# Changing a minibinder against a Leucothrix Lcl domain

The target is an Lcl C-terminal domain-containing protein from Leucothrix, possibly just one domain of it. Its binding site consists mostly of loops beside a short strand, and the binder has 72 residues.

Target sequence: MKRPITYFAGLAIALFSGSLAAAQTCHSQLYQHTPTERFVLDGAVAIDKRTNLVWQRCPLGQVWNKSTSQCDFSVIAKNWKEAHDSAPEGWRVPNLKELASISEFSCNFPALNITVFPHLENWSFWTSTVVKRLDLDTAFGTVIGEYPNRAWSIGASSGVNLLDYKTDLKAVRFVKDFLPETK

Starting binder: MKMRAYKVTVYDPENDETYIYYAKQWEGEIPPVLAWKSNEDIEITEIVTTNSLEELEEYFKKRGYEVEIEEL

Predicted complex (target, then binder):
Amino acid sequence: MKRPITYFAGLAIALFSGSLAAAQTCHSQLYQHTPTERFVLDGAVAIDKRTNLVWQRCPLGQVWNKSTSQCDFSVIAKNWKEAHDSAPEGWRVPNLKELASISEFSCNFPALNITVFPHLENWSFWTSTVVKRLDLDTAFGTVIGEYPNRAWSIGASSGVNLLDYKTDLKAVRFVKDFLPETK
Amino acid sequence: MKMRAYKVTVYDPENDETYIYYAKQWEGEIPPVLAWKSNEDIEITEIVTTNSLEELEEYFKKRGYEVEIEEL
Repeated sequence: MKRPITYFAGLAIALFSGSLAAAQTCHSQLYQHTPTERFVLDGAVAIDKRTNLVWQRCPLGQVWNKSTSQCDFSVIAKNWKEAHDSAPEGWRVPNLKELASISEFSCNFPALNITVFPHLENWSFWTSTVVKRLDLDTAFGTVIGEYPNRAWSIGASSGVNLLDYKTDLKAVRFVKDFLPETK
Repeated sequence: MKMRAYKVTVYDPENDETYIYYAKQWEGEIPPVLAWKSNEDIEITEIVTTNSLEELEEYFKKRGYEVEIEEL
């Protein structure tokens, strides 16, 4: 008597629980304020022809890759004081108006021209703008009261300005003035 | 997580002047409403952030303006 052998082949369904990275979303009815042609791209830096500012294309912690035109490694987040202390010679933390000038409000996730600033991580970025006894009603800077432990930052997701604690860890994008060659 | 965009027409009855702002609302950010104005040479000159479109209307009305918001 041969006994029948029944094999149950278990189908293993692999569930991928990873989140797909959201792509940048732009609105066709909104004007693009930071088109690529506004900038002169020179390796790791972008010269903004509108403001005469020179920007590092990669945030602090990342390194420009000439071969890929991308920023390698990861952002190194800093508190407000450390952000200033980390500036390379000749570079500085931008003020709120300067950093807002490179925001691309027509886009979200991020609100940046990603050809000029190849940045895929969702960070808030420090500014050097602090809070004084001013009115809170405007994005560029009236705050009623003194907030010595706070400074302005910009959220990269939509370009909103945020009033954050100086002890918070934020990304940093360094800037400098464009200085014409001396003849 | 859809970005909604708006044209915000702001009328100053005291000076008979009209200003155009653009705004977006995106629930992936807090505050979710960002409005901005640019000058004729396409430079951002003003940014306003609020928790709602109603607060954006109140921002202008407190300043003596009349406001119309139209979705694009």

All structures and binding effects here are computed predictions, not measurements. Every change is made in the binder, and the partners named for each residue belong to the target.

## Threonine 49 to serine

Thr49, on the binder's fourth strand, rests against target Val160. For the serine mutant, the interface is predicted to bind better, and it becomes the running best.

Ser49 only grazes Val160, while binder Leu34 reaches Ser158, binder Ile47 reaches Asn161, and binder Glu29 trades Val160 for a hydrogen bond to Ser157. Removing a methyl group may let these neighbours settle.

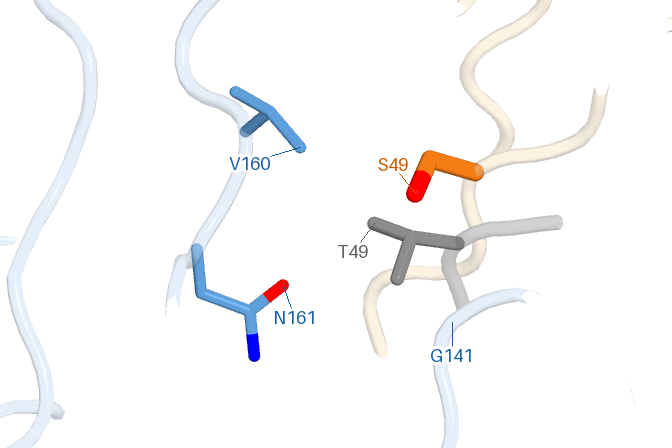
Threonine 49 to serine near target Val160 and Asn161, with the old side chain gray, the new one orange and target residues blue. In every panel, a dashed line is a polar contact in that particular model; only those that persist from model to model count as bonds in the text.

## Alanine 5 to valine and tryptophan 36 to phenylalanine

Ala5, on the first strand, touches target His27 and Leu30; Trp36, on the third, touches Leu30 and Phe105. Relative to the running best, this mutant's predicted affinity is sharply lowered.

Both replacements keep their partners, but binder Leu34 loses Ser158 and binder Ile47 loses Asn161. Valine may crowd its space, or the smaller ring may underfill its own.

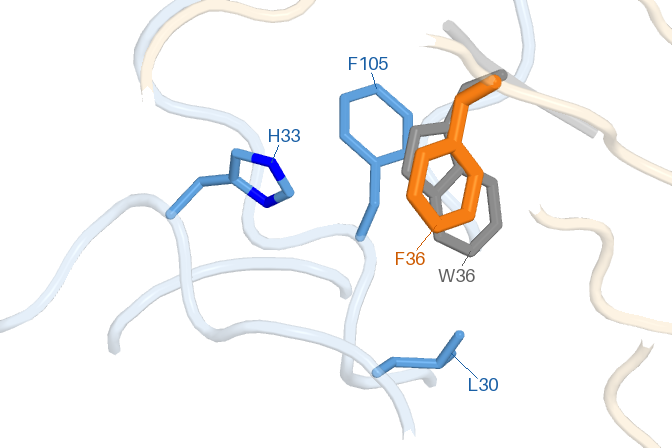
Tryptophan 36 to phenylalanine, with target Leu30, His33 and Phe105.

## Isoleucine 44 to proline and threonine 50 to valine

Loop residue Ile44 lies against target Ala100 and Phe105, while Thr50, on the fourth strand, has no lasting partner. The model rates this mutant as likely looser than the running best.

Pro44 touches His33 and Phe105, and Val50 stays clear. Binder Glu43 loses its salt bridge to Lys97 as nearby contacts rearrange, perhaps because proline constrains the loop.

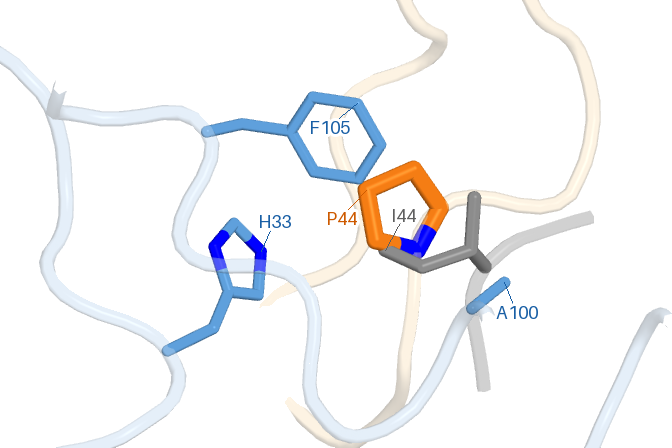
Isoleucine 44 to proline, with target His33, Ala100 and Phe105.

## Leucine 72 to tryptophan

Leu72, the binder's C-terminal residue, leans on target Gln29. With tryptophan in place, the binder is predicted to underperform the running best.

Trp72 still meets Gln29, and binder Ser49 gains hydrogen bonds to Asn161, but binder Tyr22, Glu29 and Leu34 each lose a contact. The bulky ring may disturb how the binder sits.

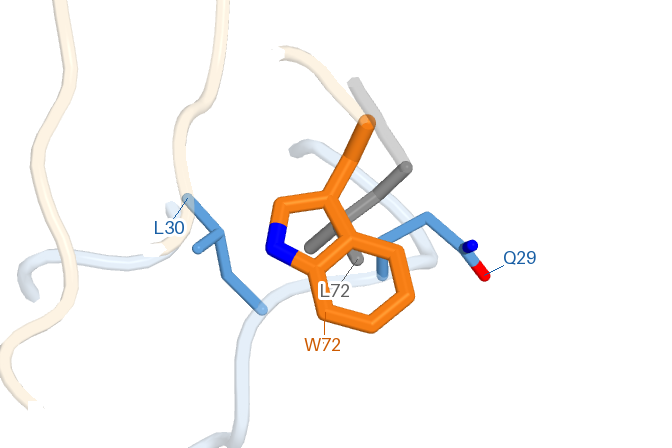
Leucine 72 to tryptophan, with target Gln29 and Leu30.

## Tyrosine 59 to histidine and leucine 72 to aspartate

Tyr59 sits in the helix without a regular partner, and Leu72 touches target Gln29. Swapped into the running best, these changes severely impair predicted binding.

His59 stays off the target and Asp72 keeps Gln29. As with tryptophan, binder Tyr22 loses Leu30 and binder Leu34 loses Ser158. Leucine's moderate, nonpolar bulk may suit this spot, though the helix change could also contribute.

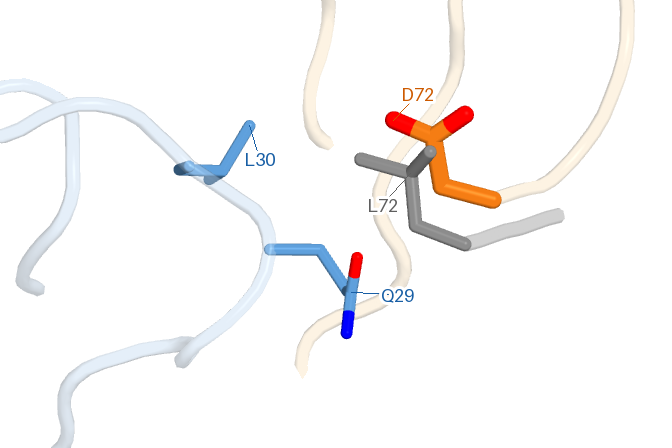
Leucine 72 to aspartate, with target Gln29 and Leu30.

## Tyrosine 22 to aspartate and threonine 50 to tryptophan

Tyr22, on the second strand, covers target Leu30; Thr50 has no stable contact. Per the model, binding moves downward from the running best.

The binder shifts on the target, and its Trp36 loses Leu30. Trp50 finds no partner, while Asp22 lies against Leu30 and Phase-adjacent Phe105, where burying a charge among hydrophobic side chains is probably costly.

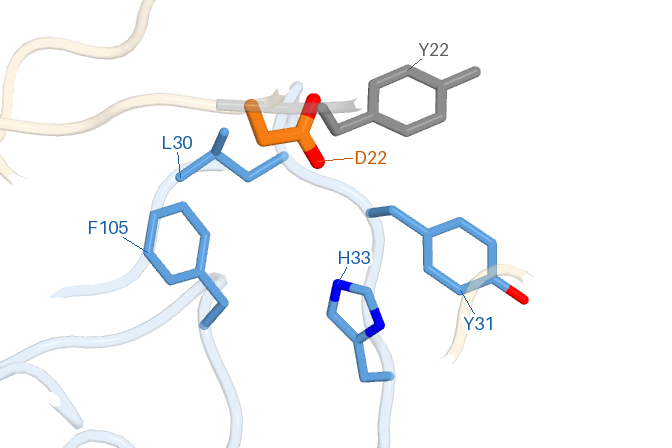
Tyrosine 22 to aspartate, with target Leu30, Tyr31, His33 and Phe105.

## Lysine 24 to glutamate and glutamate 29 to lysine

Lys24, on the second strand, hydrogen-bonds to target Asn108 and the backbone of Phe105, Cys107 and Ser158. Loop residue Glu29 touches Phe109 and Ser158 and hydrogen-bonds to Ser157. For this mutant, the interface is predicted to bind far worse.

The model cannot place the binder reliably. Lysine's ammonium group can donate hydrogen bonds to backbone carbonyls and glutamate's carboxylate cannot, making position 24 the likelier cause, though both charges are reversed together.

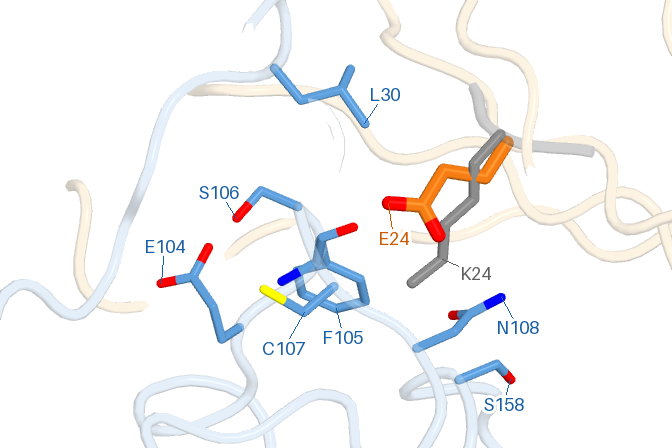
Lysine 24 to glutamate, laid onto the earlier design's pose, with target Phe105, Cys107, Asn108 and Ser158.

## Glutamate 55 to glutamine and arginine 63 to tyrosine

Neither helix residue touches the target consistently. With both changed, predicted affinity is neither clearly raised nor lowered, so the running best stays.

Gln55 has no partner. Tyr63 gains a hydrogen bond to target Asp137, possibly offset as binder Glu29 loses Ser157 and binder Leu34 loses Ser158.

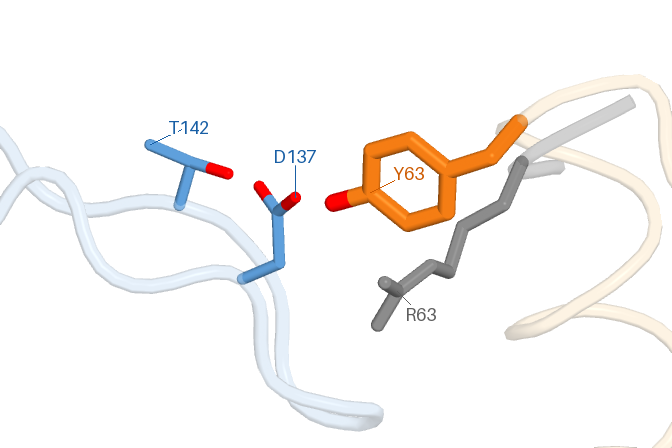
Arginine 63 to tyrosine, with target Asp137 and Thr142.

## Tyrosine 22 to histidine and serine 49 to threonine

Tyr22 rests on target Leu30, and Ser49 brushes Val160. The computed result is a binder likely looser than the running best.

His22 hardly reaches Leu30, so the smaller, more polar ring probably covers it poorly. Thr49 regains Val160 and hydrogen-bonds to Asn161, yet restoring threonine undoes an earlier predicted gain, so both changes may cost something.

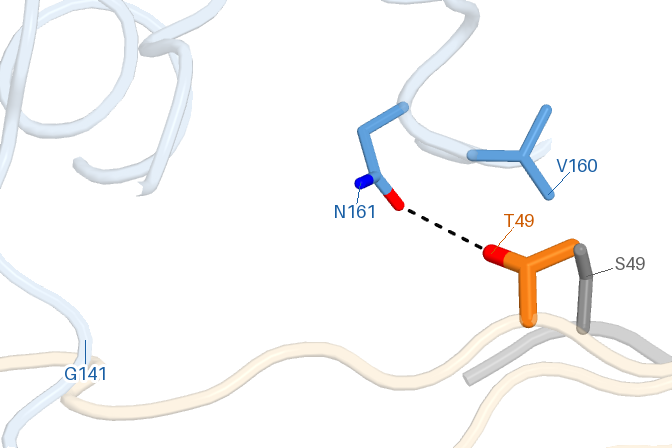
Serine 49 to threonine, with target Val160 and Asn161.

## Tryptophan 26 to aspartate and isoleucine 42 to histidine

Both sit in loops, Trp26 against target Thr25 and Phe109, and Ile42 against Arg50. With these changes in place, the binder is predicted to outperform the running best, and replaces it.

Asp26 hydrogen-bonds to Asn108. His42 lies against Tyr31 and makes a backbone hydrogen bond to Arg50. Polar side chains may suit these loop sites, though neither change can be credited alone.

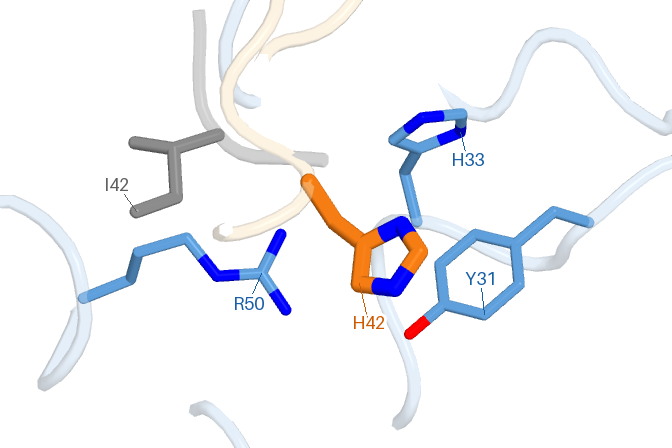
Isoleucine 42 to histidine, with target Tyr31, His33 and Arg50.

## Alanine 5 to valine and tyrosine 22 to glycine

Ala5 touches target His27 and Leu30, and Tyr22 also touches Leu30. Introduced into the running best, the pair impairs predicted binding.

Val5 keeps both partners, but Gly22 has no side chain to reach Leu30 and may also destabilize its strand. Uncovering that leucine is a plausible cost, although valine has now appeared in two weaker predictions.

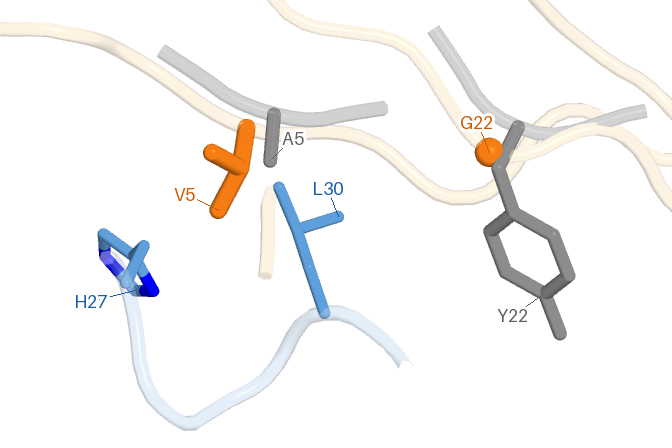
Alanine 5 to valine and tyrosine 22 to glycine, with target His27 and Leu30.

## Serine 38 to methionine and serine 49 to leucine

Ser38, on the third strand, skims target His33. In the current running best, Ser49 touches Val160 and hydrogen-bonds to Asn161. Per the model, binding moves steeply downward.

Met38 reaches Tyr31 and His33. Leu49 keeps Val160 but loses the bonds to Asn161. Like the threonine results, this suggests little room at position 49, though methionine may share the blame.

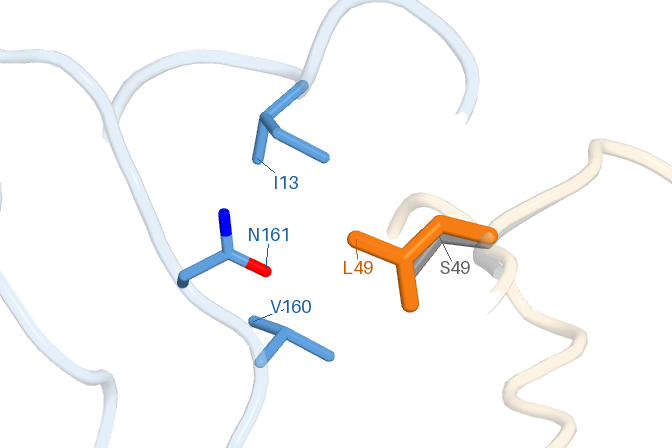
Serine 49 to leucine, with the old binder laid onto the new pose, near target Val160 and Asn161.

## Glutamate 29 to leucine and isoleucine 44 to valine

Glu29 lies against target Phe109 and Ser158 and hydrogen-bonds to Ser157; Ile44 touches His33 and Phe105. For this mutant, the interface is predicted to bind better, making it the running best.

Leu29 gives up the hydrogen bond but nestles against all three partners, and Val44 keeps both of its own. Binder Leu34 regains Ser158, and binder Ser38 hydrogen-bonds to His33. An uncharged side chain plausibly suits the Phe109 ring, though the shorter valine may help too.

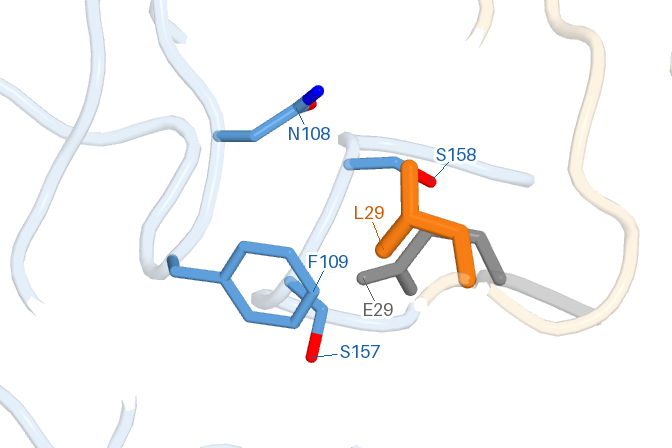
Glutamate 29 to leucine, with target Phe109, Ser157 and Ser158.

## Isoleucine 47 to threonine

Ile47, on the fourth strand, touches target Phe105 and Phe140. With threonine there, predicted affinity is essentially unchanged, and the running best keeps isoleucine.

Thr47 retains Phe105 but loses Phe140, suggesting that the latter contact adds little.

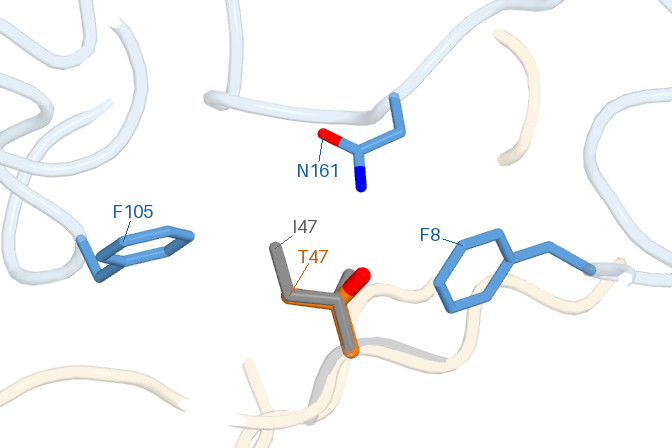
Isoleucine 47 to threonine, with the old binder laid onto the new pose, near target Phe105 and Asn161.

## Glutamate 46 to lysine

Glu46, also on the fourth strand, just brushes target Ala139. The model puts the lysine mutant about on par with the running best, so it is not kept.

Lys46 has no persistent partner, so charge here probably matters little.

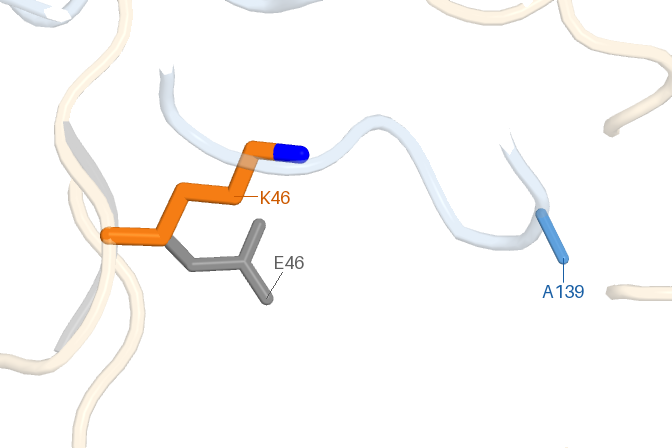
Glutamate 46 to lysine, with target Ala139.

## The best design

The best design carries tryptophan 26 to aspartate, glutamate 29 to leucine, isoleucine 42 to histidine, isoleucine 44 to valine and threonine 49 to serine. It is predicted to bind far better than the start, with a confidently modelled interface.

Final binder: MKMRAYKVTVYDPENDETYIYYAKQDEGLIPPVLAWKSNEDHEVTEIVSTNSLEELEEYFKKRGYEVEIEEL

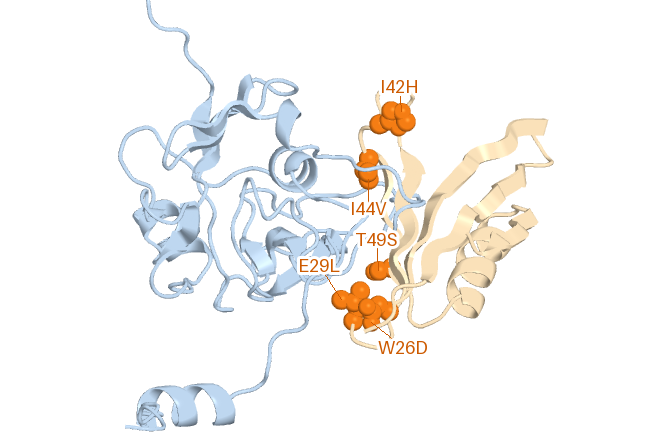
The final complex, with the target pale blue, the binder pale orange and side chains that differ from the start as orange spheres.

## What this target wants

The predictions favor hydrophobic cover for target Leu30 and Phe105, supplied by binder Ala5, Tyr22, Leu34, Trp36, Val44 and Ile47, together with a lysine at binder position 24 donating hydrogen bonds to the target backbone. They also favor leucine at 72 and a small serine at 49. On paired evidence, they favor leucine at 29 beside target Phe109, and polar residues at 26 and 42, although Asp26 and Ser49 show no steady contact in the final model. Binder positions 46, 55 and 63 look tolerant, and 47 accepts threonine.

The predictions discourage tryptophan at binder position 72 and larger residues at 49. Less certainly, because the changes come in pairs, they discourage reversing the charges at 24 and 29, shrinking the rings at 22 or 36, enlarging 5 or 38, and placing proline at 44 or aspartate at 72.